The target is a DUF3467 domain-containing protein from Cytophagales. Its binding site spans a strand, the loop and helix that follow it, and the C-terminal helix with its short tail. The binder is a nanobody, and residues are numbered sequentially along each chain, not by an antibody scheme.

Target sequence: MKVIFKPEGGFGFFPGLNKPLELSCDNLPEPEAHHLQELLNDACFFDLPSQSPESSRGADQKHYTIQVEDNGQAHSVAFSDTDANAALQNLVSYLSKKQQESRSGL

Starting nanobody: EVQLVESGGGLVQPGRSLTLSCAASGFTFSSASMTWYRQAPGKQRELVAYISDYFTFYADSVKGRFTISRDNAKNSIYLQMNSLRPEDTALYYCAAYAFKSRGSVRLETYWGQGTQVTVSS

The two are predicted to dock like this:
């Protein structure tokens, strides 16, 4: 299973500096891979619409795209921070922290 | 370059304690997920303990006896092993799951060489 995370927009967003995060469960320790699966299950990720409606896009509104690739199938969900319920926010929080680790990496 | 160096292994009697250390360099330690693994001869590698900023985790076989901890100032993790049993005999090694360089989009796995723990009368 592979997860691709792409935050966009919001205050201070710079497209050239925000590369998508890529996580492969094969490269995660088992407890962390299990935690990621629990976050996806709690959010009902695979039941969410593939694309959220493009209802509004403010300059200060943060948007997220999460893509999960599993066994040759992919599901992608795009949403704003105002559309995210608590479970989806927990998933975003985990992925955002991992991306911050990428930006700080050495 | 990334380096992980384990220490603290040895021969001990059942019921005794040991503390393992894993010193890390060459990556941003404070944000990395870290794991202790063990492998006994003829057996598959087994996850023992995990630590990250999110949570800790222990294998059922070591819960209540082993404790993982982290010291960011020393770039080290530790495994406190209490009430050791003969079945705890294995090569113990640490692993780090970290981004190699700033701006890398791929998480990479780095392994130590291991330290031997032998629990025998």
């Amino acid at each position: 299973m592979k997860v691709i995370f792409k935050p966009e927009g919001g205050f201070g967003f710079f497209p050239g500096l925000n590369k998508p995060l890529e996580l492969s469960c094969d490269n995660l320790p088992e407890p962390e891979a299990h935690h990621l699966q629990e976050l996806l299950n709690d959010a009902c990720f695979f039941d969410l619409p593939s694309q959220s409606p493009e209802s509004s896009r403010g300059a200060d509104q943060k948007h997220y795209t999460i893509q999960v690739e599993d066994n040759g199938q992919a599901h992608s969900v795009a949403f704003s921070d105002t559309d995210a319920n608590a479970a989806l926010q927990n998933l975003v929080s985990y992925l955002s922290k991992k991306q911050q680790e990428s930006r700080s990496g050495l | 370059e990334v380096q992980l160096v384990e220490s603290g292994g040895g021969l001990v009697q059942p019921g005794r304690s040991l503390t393992l250390s894993c010193a890390a360099s060459g990556f941003t330690f404070s944000s990395a997920s870290m794991t202790w693994y063990r492998q006994a001869p003829g057996k598959q590698r087994e996850l023992v303990a995990y630590i990250s900023d999110y949570f800790t985790f222990y294998a059922d076989s070591v819960k209540g006896r082993f404790t993982i901890s982290r010291d960011n100032a020393k770039n080290s993790i530790y495994l406190q092993m209490n009430s050791l049993r003969p079945e705890d005999t294995a090569l113990y090694y640490c692993a780090a799951y970290a981004f190699k360089s700033r701006g890398s989009v791929r998480l990479e796995t780095y392994w130590g060489q291991g330290t031997q723990v032998t629990v025998s009368s």

Every structure and binding effect described here is inferred by computation, not observed in an experiment. Each round makes one or two swaps in the parent, the best design so far, and ranks the variant against it. Residues belong to the binder unless marked as the target's.

## Round 1: positions 33 and 99

Is there any binding benefit from Ser33 to Gln with Phe99 to Thr? None: the pair is a predicted liability. In the parent, CDR1's Ser33 hydrogen-bonds to target Glu32 and Lys98, while CDR3's Phe99 rests against target Leu21, Lys98, Glu101 and Ser102. Threonine probably cannot cover that surface, but the variant cannot be placed reliably, and either swap could be responsible.

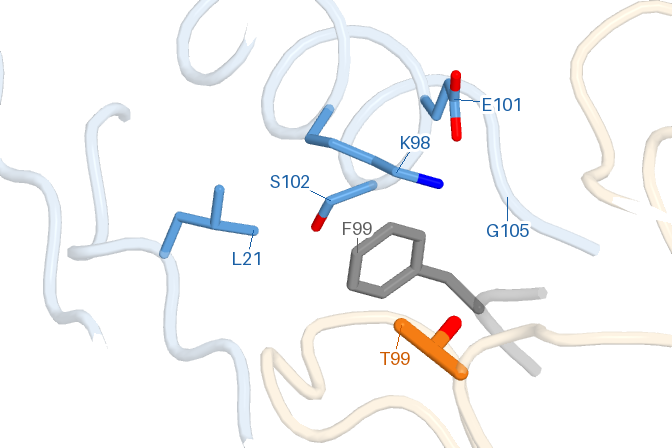
Phe99 to Thr, overlaid on the parent's pose, with the old side chain gray, the new one orange, and target Leu21, Lys98, Glu101 and Ser102 blue. These views use one predicted model apiece and draw its polar contacts as dashes; only those that persist from model to model count as bonds in the text.

## Round 2: positions 54 and 107

Do Tyr54 to Thr and Leu107 to Phe reduce affinity for the target? Yes, they are predicted to. Tyr54 in CDR2 lies against target Tyr94 and Lys97, and Leu107 in CDR3 meets target Leu23. Losing a ring at one site or adding bulk at the other may spoil the fit, though the variant's pose is too uncertain to tell.

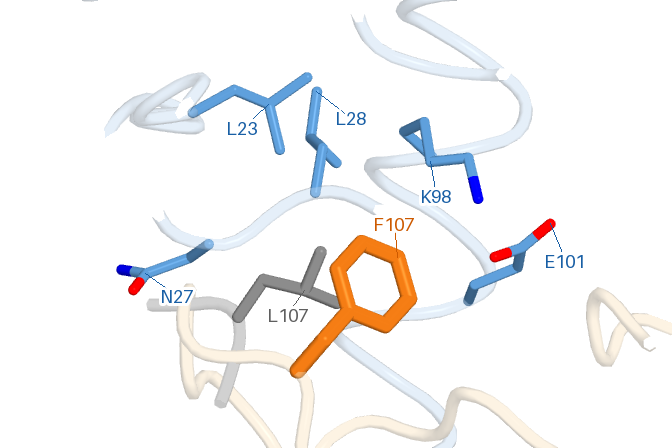
Leu107 to Phe, with target Leu23, Asn27 and Leu28.

## Round 3: position 33

With Ser33 to Gly, is binding tightened or loosened? Neither, by the prediction, so the parent stays. Glycine gives up the hydrogen bonds to target Glu32 and Lys98. Among other shifts, Phe99 gains a backbone bond to target Leu106. Either serine's bonds are worth little or the rearrangement makes up for them.

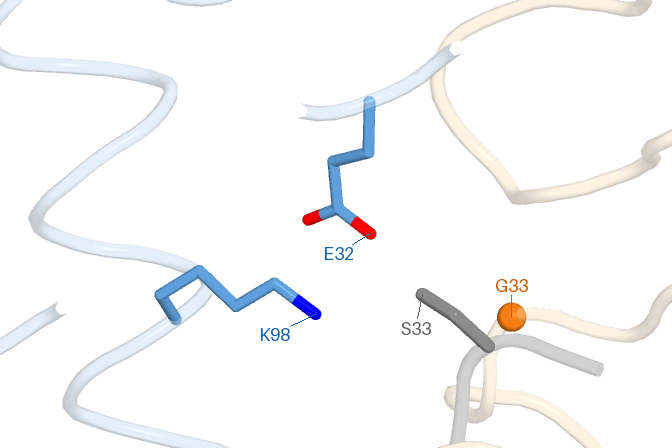
Ser33 to Gly, with target Glu32 and Lys98.

## Round 4: positions 28 and 55

Could Thr28 to Ser and Phe55 to Tyr boost binding? No, they are expected to reduce it. The parent's Thr28, in CDR1, touches target Ser104 and hydrogen-bonds to its backbone, while CDR2's Phe55 sits against target Pro31 and His35. The swaps only remove a methyl and add a hydroxyl, and with no dependable pose the loss goes unexplained.

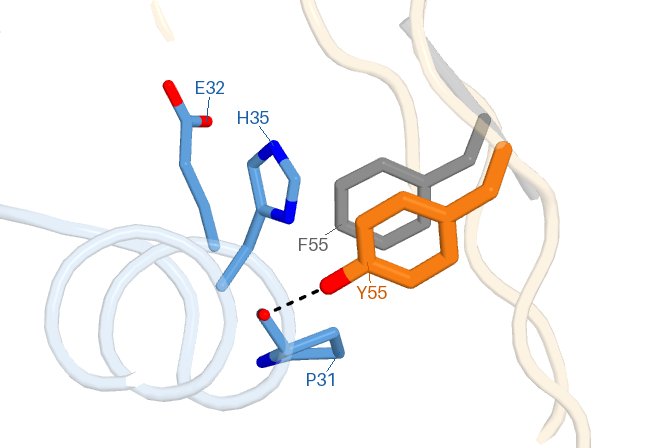
Phe55 to Tyr, with target Pro31, Glu32 and His35.

## Round 5: positions 50 and 53

Does binding benefit from Tyr50 to Phe with Asp53 to Ser? No, this CDR2 pair is a computed liability. It removes the hydroxyl that bonds to target Glu32 and the negative charge that pairs with target Lys97. Either loss could matter, but the model finds no convincing placement for the variant.

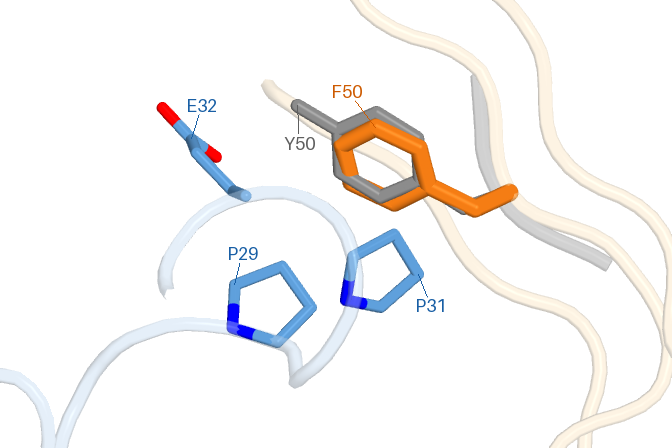
Tyr50 to Phe, with target Pro29, Pro31 and Glu32.

## Round 6: positions 98 and 100

Do Ala98 to Val and Lys100 to Pro lower affinity? No, they raise predicted affinity, and both CDR3 swaps are carried forward. Alanine makes no lasting contact, whereas valine reaches target Leu106, and neighboring Phe99 gains a backbone hydrogen bond to that residue. Proline, like lysine, only grazes it, but may stiffen the loop. Added hydrophobic contact and reduced flexibility could both help, apparently outweighing hydrogen bonds lost elsewhere.

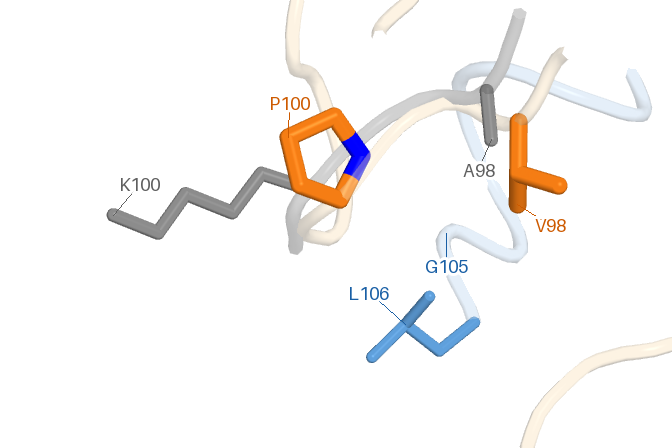
Ala98 to Val and Lys100 to Pro, with target Gly105 and Leu106.

## Round 7: positions 54 and 110

With Tyr54 to Phe and Tyr110 to Leu, does binding tighten or loosen? It tightens in the model, and this variant becomes the parent. Phe54 keeps the ring against target Tyr94 and Lys97 while giving up a hydrogen bond to target Glu101, which suggests the hydroxyl is dispensable. Position 110, in CDR3, has no stable target contact before or after. The contacts do not reveal which swap helps.

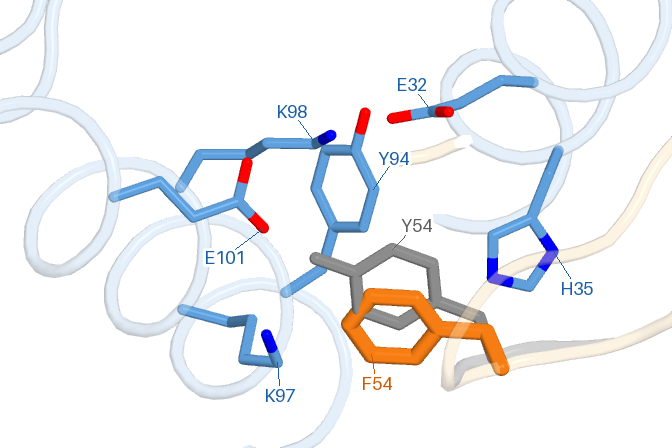
Tyr54 to Phe, with target Tyr94, Lys97 and Glu101.

## Round 8: position 54

Could Phe54 to Ile strengthen binding? No, it is predicted to weaken it. Phenylalanine lies against target Tyr94 and Lys97, but isoleucine only brushes target His35 and Tyr94. Since this swap comes alone, it suggests that being hydrophobic is not enough here: the site seems to need the reach and flat face of a ring.

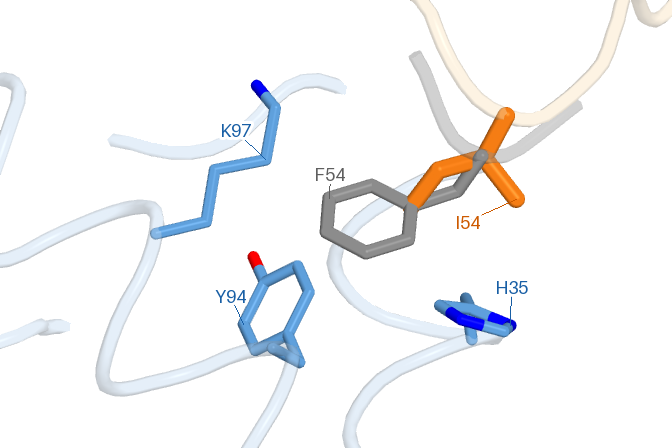
Phe54 to Ile, with target His35, Tyr94 and Lys97.

## Round 9: positions 53 and 54

Is anything gained from Asp53 to Gln with Phe54 to Val? Nothing: the predicted loss is large. Neutral glutamine forfeits the salt bridge to target Lys97 and scarcely reaches target Glu101. Valine loses the ring's contacts and just skims target His35. Both holds on target Lys97 thus disappear together, which may explain a steeper fall than in round 8.

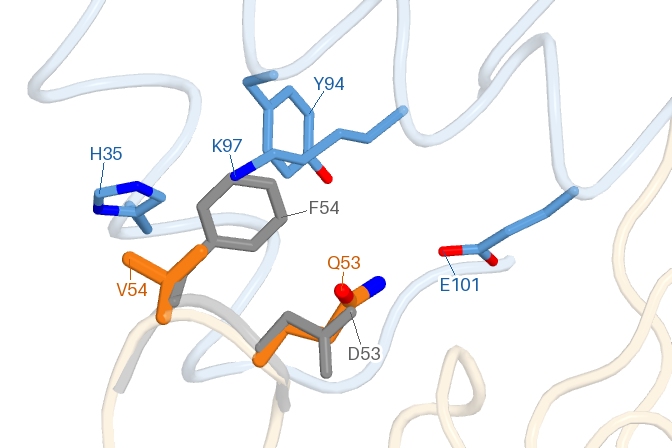
Asp53 to Gln and Phe54 to Val, with target His35, Tyr94, Lys97 and Glu101.

## Round 10: position 97

Does Tyr97 to His reduce affinity? No, computed affinity rises, and His97 joins the parent. Both rings meet target Pro29 from CDR3, so the contact changes lie elsewhere. Phe99 trades target Leu21 for target Leu23 and Lys98, Arg102 picks up target Arg103, and Ser33 loses its hydrogen bonds. The smaller ring may let CDR3 settle more snugly.

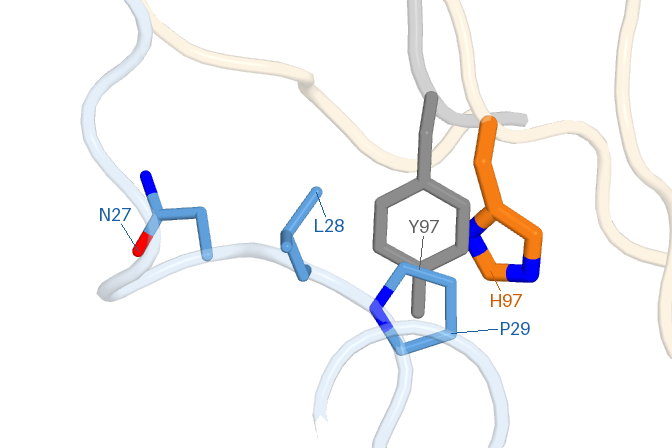
Tyr97 to His, with target Asn27, Leu28 and Pro29.

## Round 11: position 101

Is binding tighter or looser with Ser101 to Val? Seemingly neither, in the model, and the parent keeps serine. Either side chain makes only glancing contact with target Ser102 and Gly105. This CDR3 position probably offers too little surface for a hydrophobic group to bury.

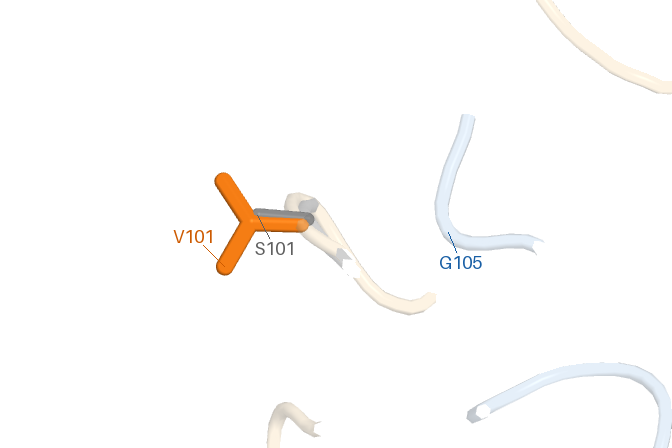
Ser101 to Val, with target Gly105.

## Round 12: positions 55 and 99

Could Phe55 to Tyr and Phe99 to Tyr boost binding? No, a reduction is predicted. Tyr55 keeps its ring contacts and adds a hydrogen bond to target His34. Tyr99, however, loses target Leu23, while Val105 and Arg106 lose their hydrogen bonds to target Ser24. A hydroxyl may be unwelcome beside that leucine and unsettle CDR3 along the strand, although Tyr55 could share the blame.

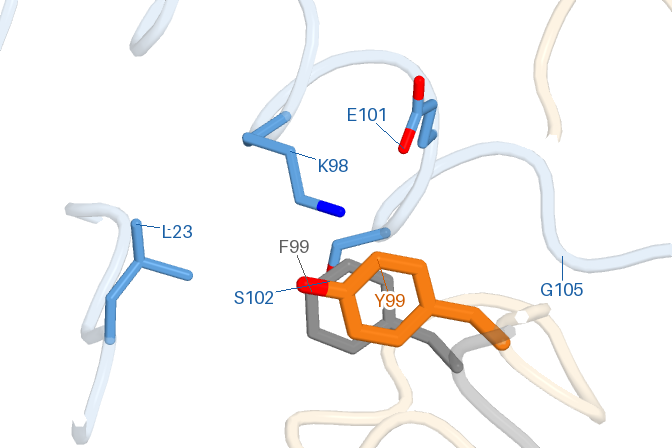
Phe99 to Tyr, with target Leu23, Lys98, Glu101 and Ser102.

## Round 13: positions 50 and 54

Any benefit from Tyr50 to Phe with Phe54 to Tyr? None: together they are a severe predicted liability. Phe50 keeps its packing but cannot hydrogen-bond to target Glu32, and Tyr54 no longer touches target Ser93. CDR3's bonds to target Ser24 also vanish. Ser33 regains a bond to target Glu32, evidently without making up the difference. As in round 5, Tyr50's hydroxyl is a suspect, though not an isolated one.

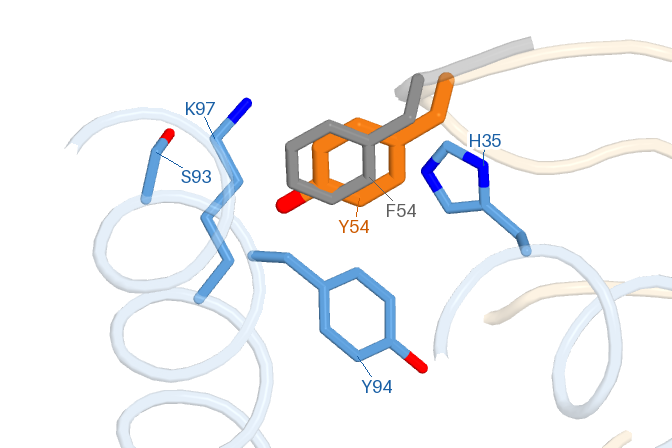
Phe54 to Tyr, with target Ser93, Tyr94 and Lys97.

## Round 14: positions 99 and 106

Do Phe99 to Asn and Arg106 to Gln cut affinity? Yes, sharply, by the computation. In the parent, Phe99 bridges target Leu23 and the C-terminal helix, while Arg106 hydrogen-bonds to target Ser24 and leans on target Asn27. Small, polar asparagine is unlikely to fill the ring's space, and glutamine lacks arginine's reach and charge. No trustworthy pose is available to check either idea.

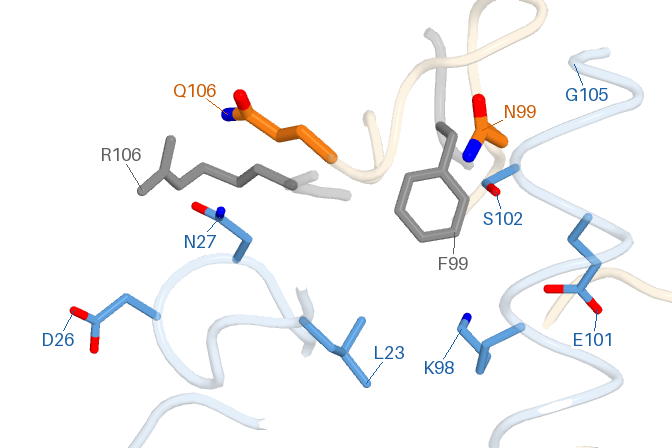
Phe99 to Asn and Arg106 to Gln, with target Leu23, Asn27, Lys98, Glu101 and Ser102.

## Round 15: position 110

Does Leu110 to Met tighten or loosen binding? Neither, as modelled, so leucine stays. Neither side chain holds a steady contact with the target, and the rest of the interface is unchanged. Exchanging similar hydrophobic residues at such a position presumably matters little.

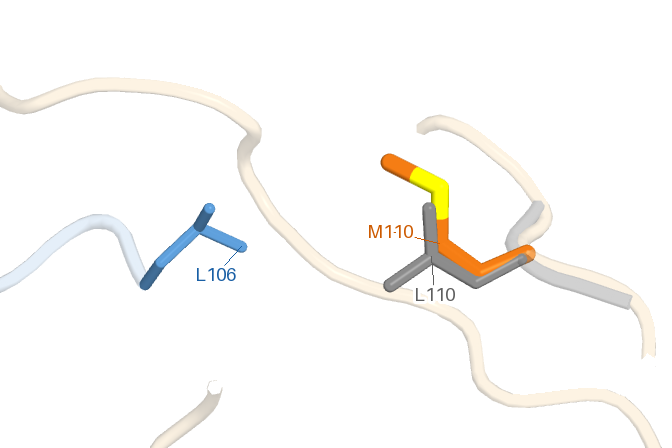
Leu110 to Met, with target Leu106.

## Round 16: positions 54 and 57

Might Phe54 to Tyr and Phe57 to Tyr improve binding? No, it is expected to fall. Tyr57, in CDR2, still covers target Pro31, but Tyr54 again loses target Ser93, and Arg102 slips off target Ser104. Neither new hydroxyl finds a hydrogen-bond partner on the target, so they may shed water with nothing in return.

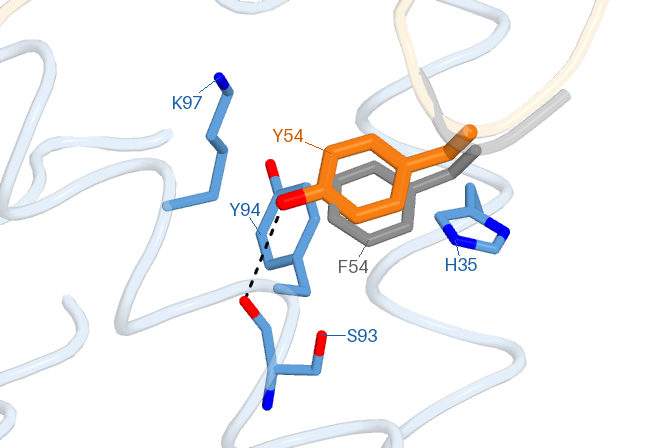
Phe54 to Tyr, with target His35, Ser93, Tyr94 and Lys97.

## Round 17: positions 57 and 103

Is there a benefit from Phe57 to Met with Gly103 to Arg? No, the predicted cost is heavy. Methionine still meets target Pro31. In CDR3, however, glycine's backbone bond to target Ser102 is lost, and arginine only grazes target Lys19. Phe99 also loses target Leu23 and Lys98, and Val105 its backbone bond to target Ser24. Glycine may permit a loop shape that arginine cannot adopt, though methionine's share is unknown.

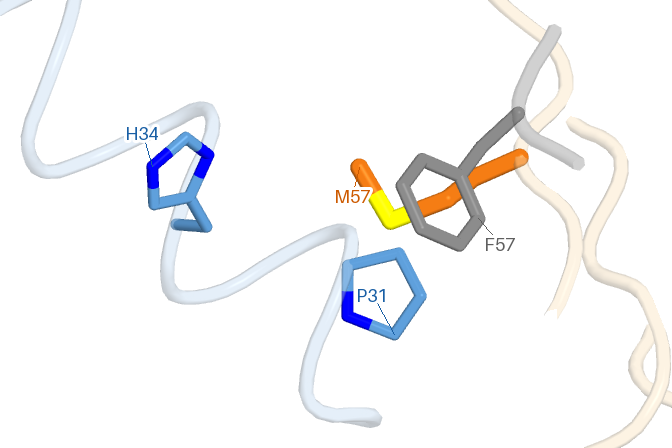
Phe57 to Met, with target Pro31 and His34.

## Round 18: position 102

Does Arg102 to Gln reduce affinity? No, predicted affinity stays as it is, and so does the parent. Both side chains lie against target Arg103 and Ser104. This CDR3 contact apparently does not depend on a positive charge from the binder.

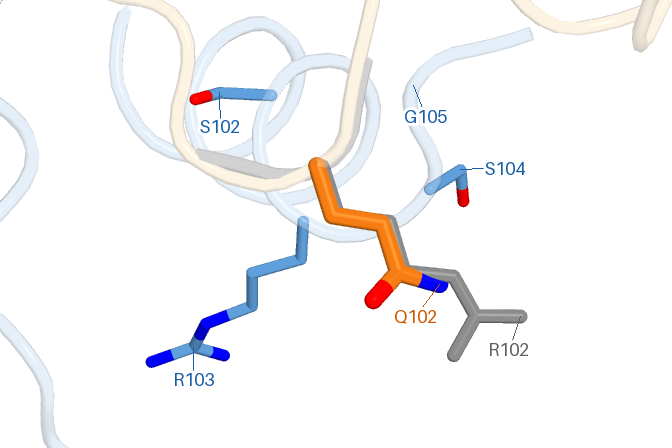
Arg102 to Gln, with target Ser102, Arg103, Ser104 and Gly105.

## Round 19: positions 55 and 101

With Phe55 to Tyr and Ser101 to Thr, is binding tightened or loosened? Greatly loosened, by the prediction. Tyr55 hydrogen-bonds to the backbone of target Pro31 and Glu32 but no longer nestles against the proline. CDR3 loses its bonds to target Ser24 and its contact with target Lys98. Thr101 remains peripheral, and valine is tolerated there, so Tyr55 is the likelier cause.

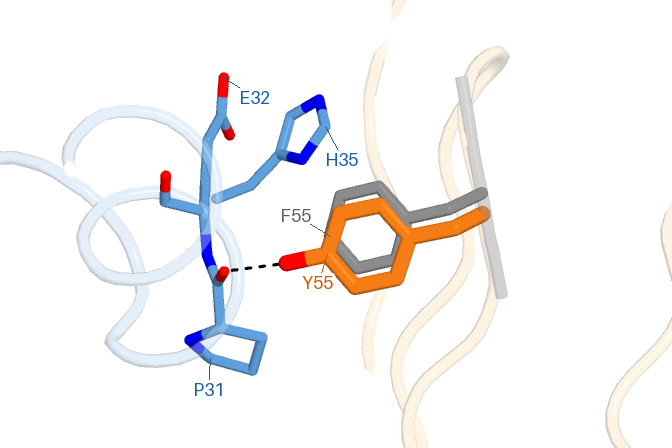
Phe55 to Tyr, with target Pro31, Glu32 and His35.

## What the predictions favor

The best design is the variant from round 10, which carries Tyr54 to Phe, Tyr97 to His, Ala98 to Val, Lys100 to Pro and Tyr110 to Leu. Its predicted binding is far better than the start's, and its interface is modelled with confidence.

Final nanobody: EVQLVESGGGLVQPGRSLTLSCAASGFTFSSASMTWYRQAPGKQRELVAYISDFFTFYADSVKGRFTISRDNAKNSIYLQMNSLRPEDTALYYCAAHVFPSRGSVRLETLWGQGTQVTVSS

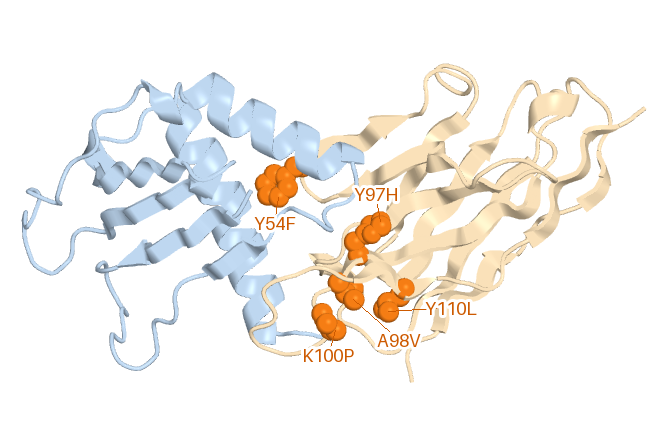
The final complex, with the target pale blue, the binder pale orange, and side chains that differ from the start as orange spheres.

In CDR2, the predictions favor aromatic rings supported by specific polar contacts. Tyr50 offers a hydroxyl to target Glu32, Asp53 pairs with target Lys97, and Phe55 and Phe57 cover target Pro31. Phe54 lies against target Ser93, Tyr94 and Lys97. Its advantage over isoleucine is tested alone, while the other preferences rest on paired swaps.

In CDR3, they favor histidine at 97 beside target Pro29, the Val98 and Pro100 pair by the target's tail, and phenylalanine at 99 between strand and helix. Gly103, Val105 and Arg106 appear worth keeping for their hydrogen bonds to target Ser102 and Ser24. Positions 33, 101, 102 and 110 each tolerate the one swap tried there alone.

The changes to avoid, by these predictions, are branched side chains at 54, small polar ones at 99, bulk at 103, and loss of the polar groups at 50 and 53. The same goes for turning the interface phenylalanines into tyrosines: every variant that does so ranks lower, even when the hydroxyl makes a new hydrogen bond.